# Fitting a minibinder to the strands of nudC

How can a helix grip a surface that mixes oily side chains, charges and bare backbone? Every polar group it covers gives up contact with water, a cost the binder must repay. That is the problem at this site on the nuclear movement protein nudC from Agaricales.

Target sequence: MSNTDDYDSLSKEEREARDKEDRARERAEQSALPYKWTQELGEVDVNIPVPKGTRAKDLAILIQKKKLSVGLKGQDKILDGELCMEIKVEESTWTIEDNQSVLIHLEKLNKERWWENVLTHHPKIDTRKIEPGNSKLSDLDGETR

Starting 90-residue minibinder: SSDKPFKDMTVDEMIKEAQEYLDKAIKQLVEEYGEEEKEDILDLAFSALRQFHHENTAPYLSKKEIKKFMDVNKKFIKEKVAEYLKEKNQ

Folding the sequences together gives this model.
């Protein structure tokens, strides 16, 4: 499908077919990344596989206001680039899970915007279809849900 | 710094060790950068704290102790960056 198509002029059946193809393309692009990520309205979590047995001392991780760098010391970076949007650096952190992955937790500065990607040079997701469901209801008061 | 292994330290002893490390790191950062780069200095110091924690203290602290360790050291970072930038400009 070319980008010059007028989506609004398509029939319902044509829009549904195009939407299905777009979702498949998005899934393929996202699954090809060297990481998985999820987001809520206020935060982003990035899960990065690392070699089995990797220790914290083996990692070089830099979390900055608009930059993220992740790699093994002495080796090429796994991730290195500009974040989609600004974060609260003091409230962001990382952990090693099961000695096989690094979880990067990013607190968004703007808690009212969905991110299209983690890094600006990576494939985008379609944020128009994200529903702000349970994230609004779980506004840090877990006991009242 | 202490010859005692981290596994035998209290959270207060770990805080002291981290502060000695951070003090040296922050002095070096302030010498290299200036007031215009204060935000960068803070970000680098927070990164150093996270790395210190994960390398040295994370296995030995409870969830409550981690919160104390991080909160105290983040406050220390903010105070020392401000202190050393002020001293540099006098």
């Amino acid at each position: 499908m070319s980008n010059t198509d007028d989506y609004d002029s398509l029939s319902k059946e044509e829009r549904e077919a195009r939407d299905k193809e777009d979702r498949a393309r998005e899934r393929a692009e996202q699954s090809a990344l060297p990481y998985k990520w999820t987001q809520e309205l206020g935060e982003v979590d990035v899960n990065i596989p690392v070699p089995k047995g990797t220790r914290a001392k083996d990692l070089a991780i830099l979390i900055q206001k608009k930059k993220l760098s992740v790699g093994l010391k002495g080796q090429d970076k796994i991730l290195d680039g500009e974040l989609c949007m600004e974060i609260k650096v003091e409230e962001s952190t990382w952990t090693i899970e099961d000695n096989q992955s690094v979880l990067i937790h990013l607190e968004k500065l703007n808690k009212e915007r969905w991110w299209e990607n983690v890094l600006t040079h990576h494939p985008k997701i379609d944020t128009r279809k994200i529903e702000p469901g349970n994230s609004k209801l779980s506004d840090l008061d877990g006991e009242t849900r | 710094s202490s010859d005692k292994p981290f596994k035998d330290m209290t959270v207060d002893e770990m805080i002291k060790e981290a502060q000695e490390y951070l003090d040296k790191a922050i002095k070096q950062l302030v010498e290299e950068y200036g007031e215009e780069e204060k935000e960068d200095i803070l970000d680098l110091a927070f990164s150093a704290l996270r790395q210190f924690h994960h390398e040295n203290t994370a296995p030995y602290l409870s969830k409550k102790e981690i919160k104390k360790f991080m909160d105290v050291n983040k406050k220390f970072i903010k105070e020392k960056v401000a202190e050393y930038l002020k001293e540099k400009n006098q």

All structures here are modeled, so every effect on binding is a prediction rather than a measurement.

The binder meets the target mainly through its helix 2, with help from helix 3. Substitutions are always in the binder, and each design is built on and compared with the reference, the best design so far.

## Helix 2 and the target's backbone

Q: Binder R50 hydrogen-bonds to the backbone of target V89 and S92 and packs against T93. What does R50Q do?

A: Predicted affinity increases, and this design becomes the reference. Q50 gives up the V89 bond but keeps the other two contacts. A neutral amide may be enough to reach this backbone, without arginine's bulk and charge.

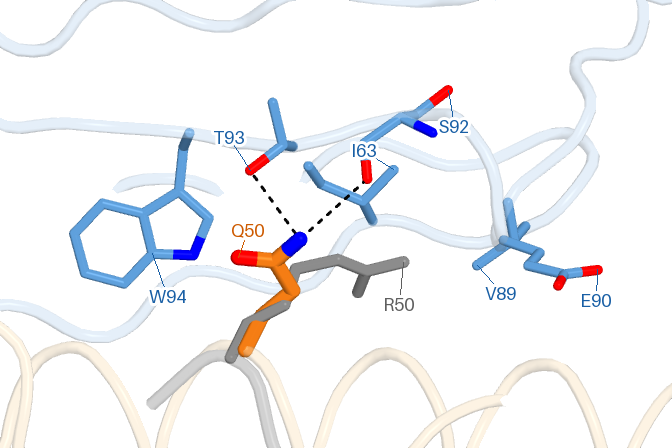
R50Q near target V89, S92 and T93, with the old side chain gray, the new one orange and target residues blue. Here and below, any dashes link polar atoms that lie close in one sampled model; the description keeps to bonds found in a majority of the models.

Q: Binder S47 only grazes target L62 and I63. How does S47M fare?

A: Predicted affinity is essentially unchanged, so the reference stays. M47 packs against both residues, but binder Q51 loses its bond to the backbone of target L59. The gain and loss may cancel.

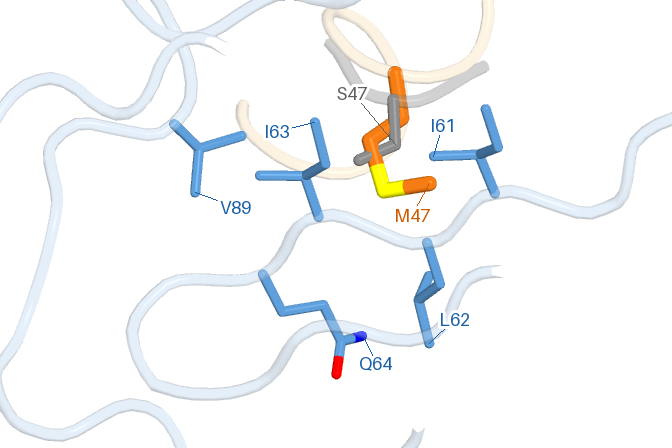
S47M beside target L62 and I63.

Q: Binder D43 rests against target V89, and F46 against target E90. What follows from D43Y with F46R?

A: The pair is strongly disfavored by the calculation, which finds no reliable binding pose. Tyrosine may crowd V89, or arginine may be a poor replacement for a flat ring, but the two effects cannot be separated.

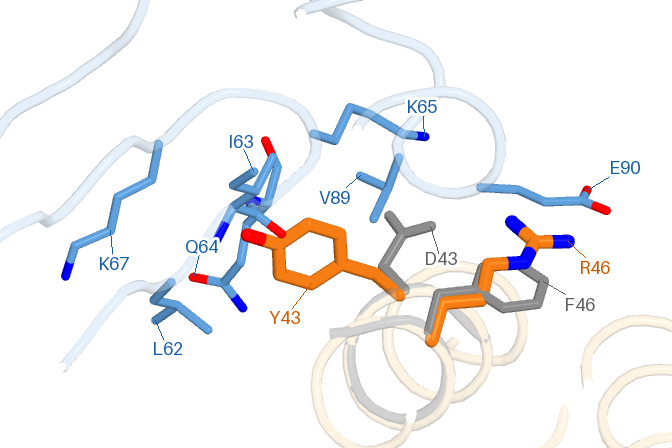
D43Y and F46R laid onto the earlier design's pose, near target V89 and E90.

Q: Binder F46 covers target E90, while Q50 contacts target S92 and T93. What about F46H with Q50A?

A: Predicted affinity decreases sharply, and the model cannot place the binder with confidence. Alanine has no side-chain group for bonding to backbone, a plausible cost, though the ring at 46 changes too.

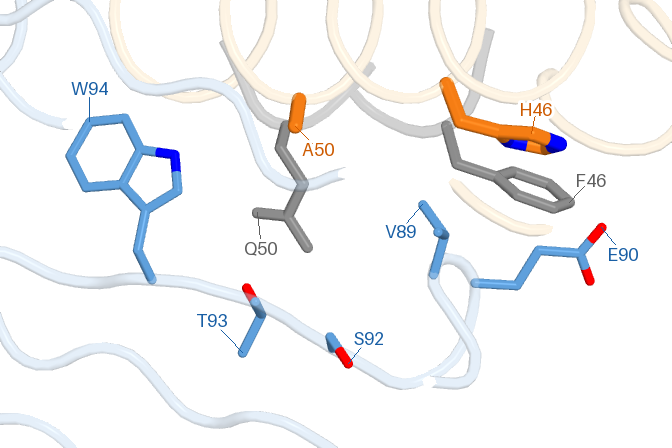
Q50A and F46H near target E90, S92 and T93.

Q: Binder Q51 hydrogen-bonds to the backbone of target L59. What is the effect of Q51W?

A: The calculation strongly disfavors it and yields no trustworthy pose. The large, rigid indole probably cannot fit where a slender amide reaches the backbone.

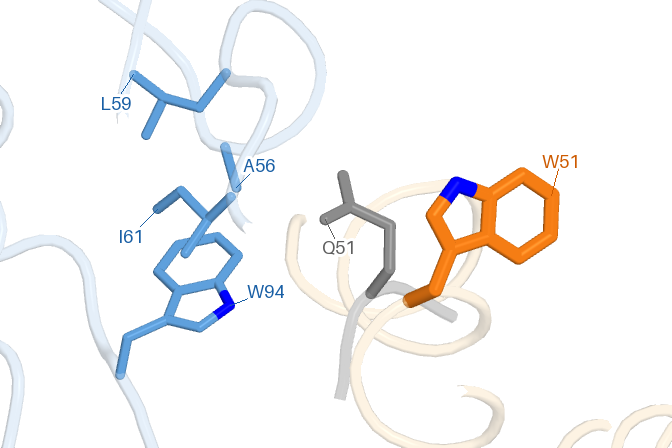
Q51W near target A56, L59 and W94.

Q: Binder Q50 bonds to the backbone of target S92 and lies against T93. How does Q50N, one carbon shorter, compare?

A: Predicted affinity decreases. N50 packs against T93 and hydrogen-bonds to it, but the S92 backbone bond is gone. The amide seems to need glutamine's reach here.

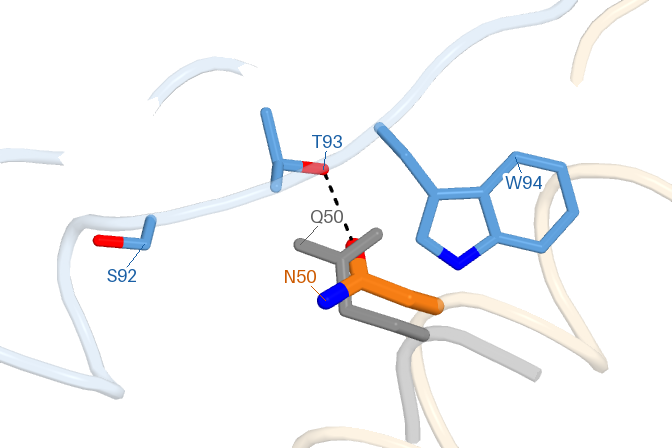
Q50N beside target S92, T93 and W94.

## Around target V89, E90 and L62

Q: Binder D43 touches target V89, and K78 on helix 3 forms a salt bridge with target E90. What happens with D43L and K78N?

A: There is a large decrease in predicted affinity, with no dependable pose. Leucine might seem a natural partner for valine, but the design also removes the charge that pairs with E90. Either substitution could be responsible.

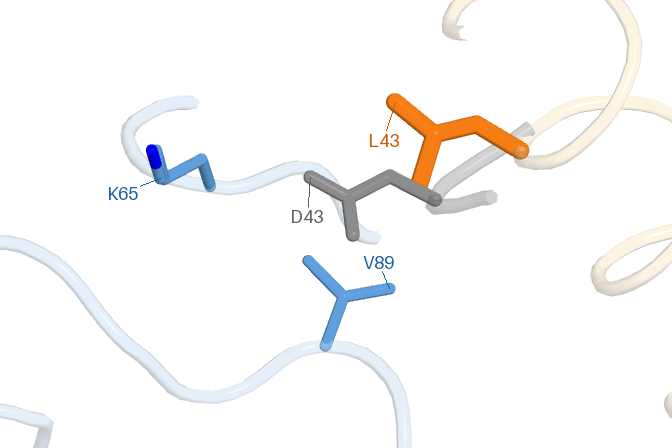
D43L near target K65 and V89.

Q: Binder F46 and K74 both press against target E90, and K74 also bonds to its backbone. What do F46H and K74G do together?

A: They are disfavored by the calculation. H46 packs against target V89 and E90, while G74 makes no lasting contact. Losing the lysine may hurt, and glycine can loosen a helix. Because H46 allows a pose here, Q50A probably contributed to the earlier loss of one.

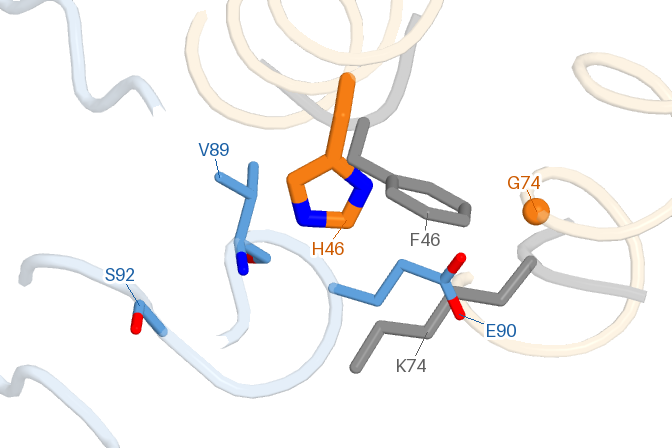
F46H and K74G near target V89 and E90.

Q: With binder F46 lying against target E90, how does F46W alone perform?

A: Predicted affinity decreases. W46 packs against target V89 and E90 and bonds to the backbone of V89 and S92, yet binder K74 loses its bond to the E90 backbone. The larger ring may disturb its neighbor, so added contacts need not mean a better fit.

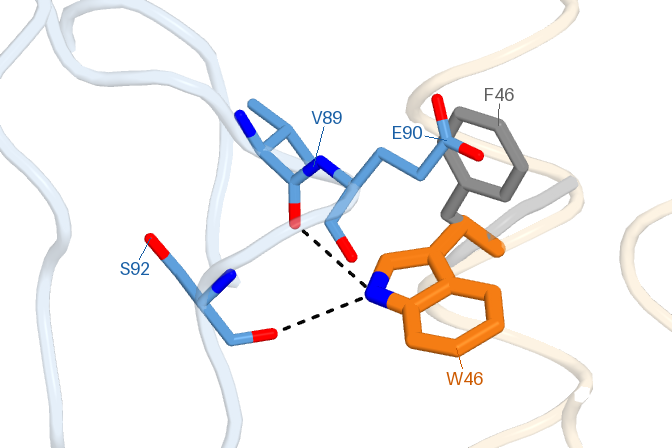
F46W beside target V89, E90 and S92.

Q: Binder G34, in a loop, has no steady partner, and L44 just brushes target Q64. What comes of G34D with L44Y?

A: The calculation shows no real preference, and neither is kept. Y44 packs against target L62, while D34 stays out of contact. The added packing may be too peripheral to matter.

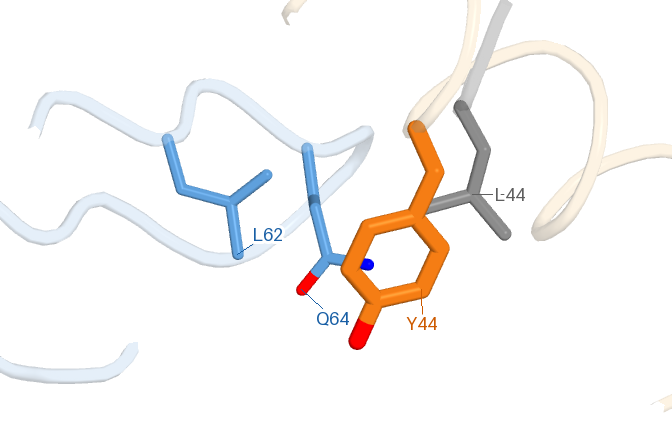
L44Y near target L62 and Q64.

Q: Target E90 has binder F46 packed against it and binder K78 paired with its charge. What if F46N and K78Y replace them?

A: Predicted affinity decreases steeply, and no convincing pose emerges. E90 loses both an aromatic cover and a charged partner, which together may undo this end of the interface.

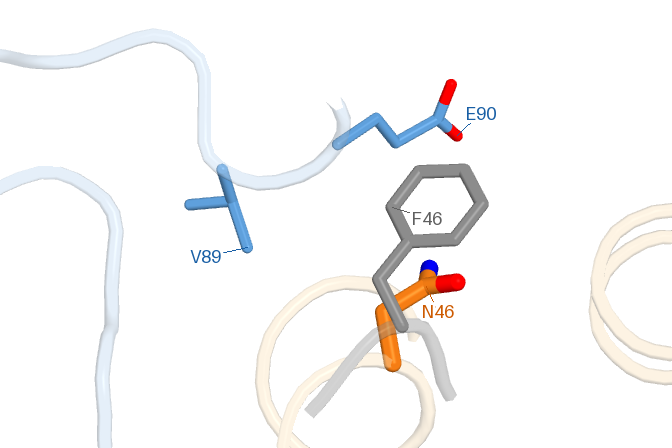
F46N near target V89 and E90.

## Along the target's strands

Q: Binder E39 packs and forms a salt bridge with target K65. Binder H54 bonds to the backbone of target W94 and packs against W94 and T95. What do E39D and H54N bring?

A: The pair is strongly favored by the calculation and becomes the reference. D39 only skims K65. N54 keeps both W94 contacts but leaves T95. Binder Q50 and Q51 now pack against W94, and Q50 trades its S92 backbone bond for one to W94. The smaller residue at 54 may let the helix settle closer, though this design does not isolate it.

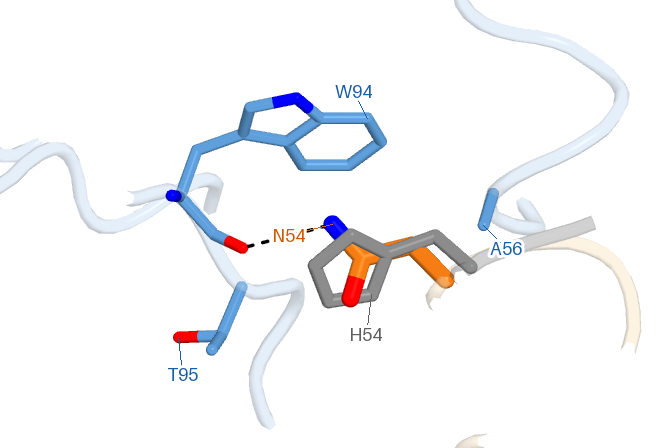
H54N beside target A56, W94 and T95.

Q: Binder E55 packs against target A56 and K57 and forms a salt bridge with target K73. Where does E55V lead?

A: Predicted affinity decreases. V55 keeps the packing without the salt bridge. Binder S47 gains a bond to the backbone of target I63, but Q50 loses its W94 bond, and Q51 its L59 bond and W94 packing. Short, branched valine may sit poorly here and unsettle its neighbors.

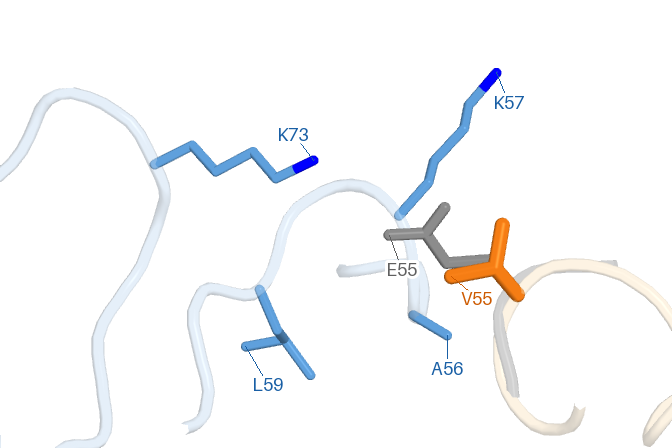
E55V near target A56, K57 and K73.

Q: Binder S47 lightly touches target I61, L62 and I63. What does S47N change?

A: Predicted affinity increases greatly, making this the reference. N47 packs against L62 and I63 and hydrogen-bonds to the I63 backbone, while binder D39 gains a salt bridge with target K65. Methionine offered packing alone, so the advantage likely comes from an amide that also satisfies the strand's backbone.

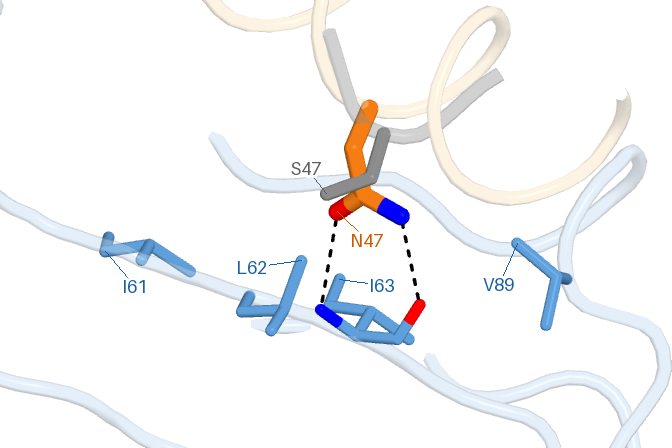
S47N beside target I61, L62 and I63.

Q: Binder F46 leans on target E90, and E55 contacts target A56, K57 and K73. How do F46P and E55R fare?

A: The calculation weighs heavily against them and cannot settle on a pose. Proline tends to break helices, and arginine would bring positive charge toward two target lysines. Either could explain the result.

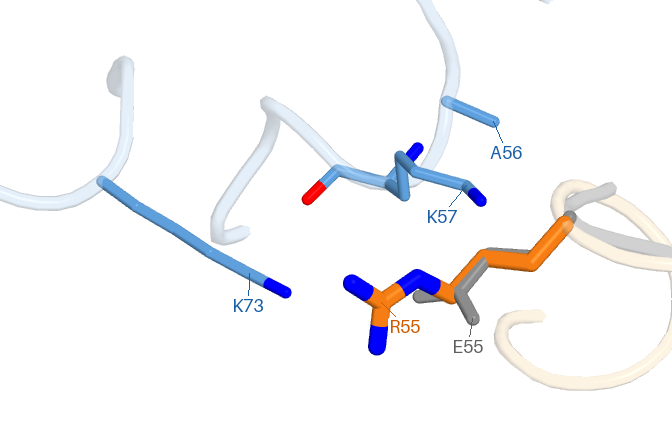
E55R laid onto the earlier design's pose, near target A56, K57 and K73.

## The charged rim and the loops

Q: Binder K74 packs against target E90 and bonds to its backbone, while K78 pairs with its charge. What is the outcome of K74E with K78Y?

A: This design is disfavored by the calculation. Both new residues pack against E90, and Y78 hydrogen-bonds to it, but E74 puts one negative charge near another. Repulsion and the missing salt bridge probably outweigh the new bond.

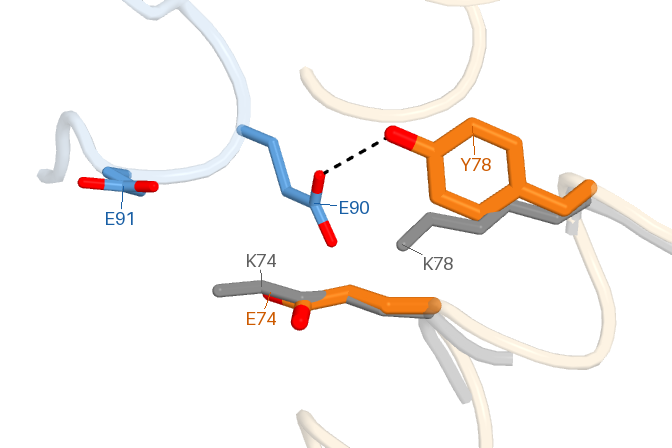
K74E and K78Y near target E90 and E91.

Q: Binder G34 has no stable target contact, and D39 forms a salt bridge with target K65. What about G34D with D39E?

A: Predicted affinity stays about level, and the reference stands. D34 finds no partner, and E39 hardly meets K65. Since restoring glutamate appears to cost little, H54N probably supplied most of the gain it shared with E39D.

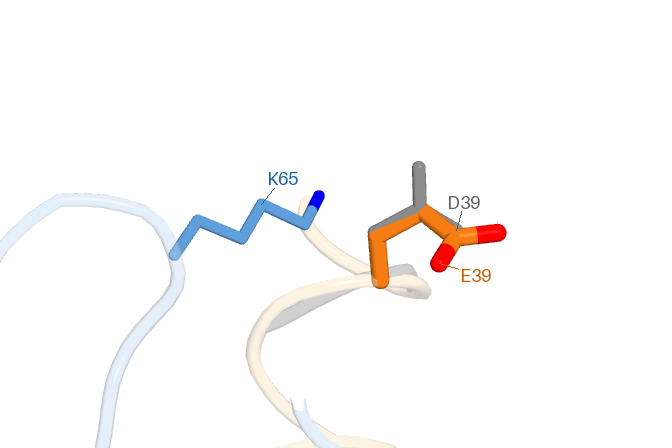
D39E near target K65.

Q: Binder E55 lies against target A56 and K57 and pairs with K73. How does E55I compare?

A: Predicted affinity barely moves, so E55 is retained. I55 keeps the packing but not the salt bridge. Binder Q50 loses its bond to target W94, and Q51 loses its W94 packing and its bond to the A56 backbone. The salt bridge thus seems dispensable. The contacts do not clearly explain why isoleucine is tolerated when valine, in an earlier reference, is not.

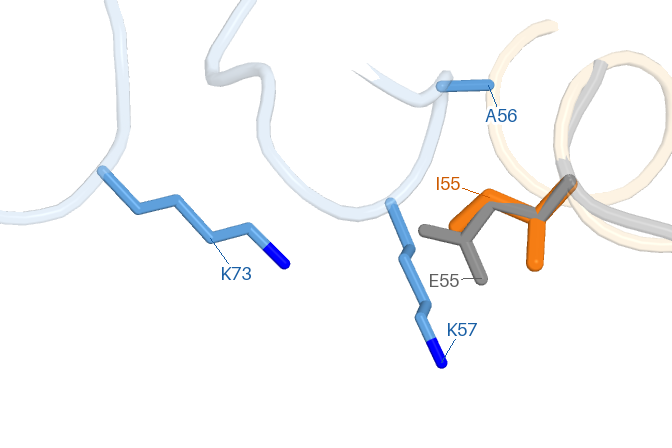
E55I near target A56, K57 and K73.

Q: Binder T10 sits in a loop without steady target contact. What does T10S do?

A: The calculation is indifferent, and the substitution is not kept. S10 also makes no contact, as expected for a modest change away from the interface.

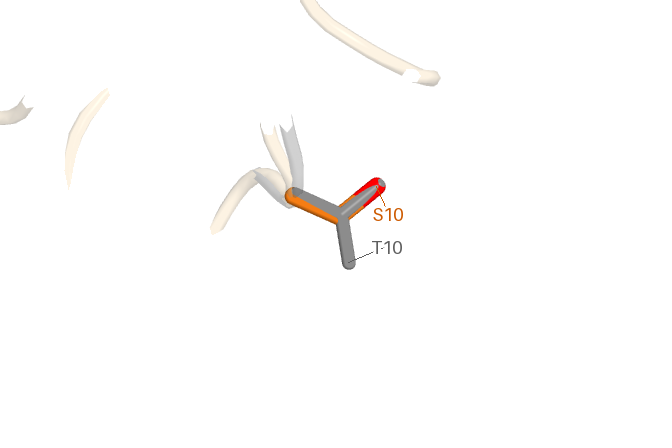
T10S, with no target residue close enough to draw.

## What this target wants

The best design carries E39D, S47N, R50Q and H54N. Its modeled interface is confident, and its predicted affinity is far higher than that of the starting design.

Final sequence: SSDKPFKDMTVDEMIKEAQEYLDKAIKQLVEEYGEEEKDDILDLAFNALQQFHNENTAPYLSKKEIKKFMDVNKKFIKEKVAEYLKEKNQ

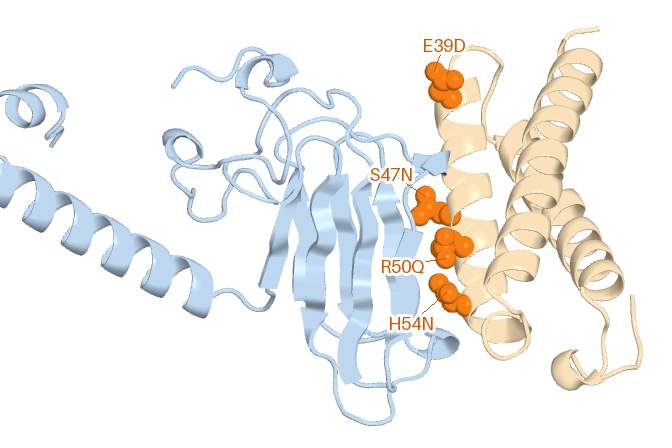
The whole final complex, with the target pale blue, the binder pale orange and side chains that differ from the start as orange spheres.

Above all, the predictions favor a row of neutral amides on helix 2 that hydrogen-bond to the target's backbone. Binder N47 reaches target I63, Q50 and N54 reach W94, and Q51 reaches A56 and L59. Each also packs against the target. Length matters: glutamine is preferred to arginine or asparagine at 50, while asparagine is preferred to serine at 47.

Around target V89 and E90, the predictions favor keeping binder D43, the phenyl ring of F46 and the lysines at 74 and 78, although most evidence here comes from paired substitutions. The rim is more forgiving, accepting either acid at 39 and glutamate or isoleucine at 55. Changes at 10, 34 and 44 offer no predicted gain.

The calculations argue against tryptophan at 46 or 51 and valine at 55. Less directly, they also warn against proline or glycine in the contacting helices and against placing like charges near target E90 or K73.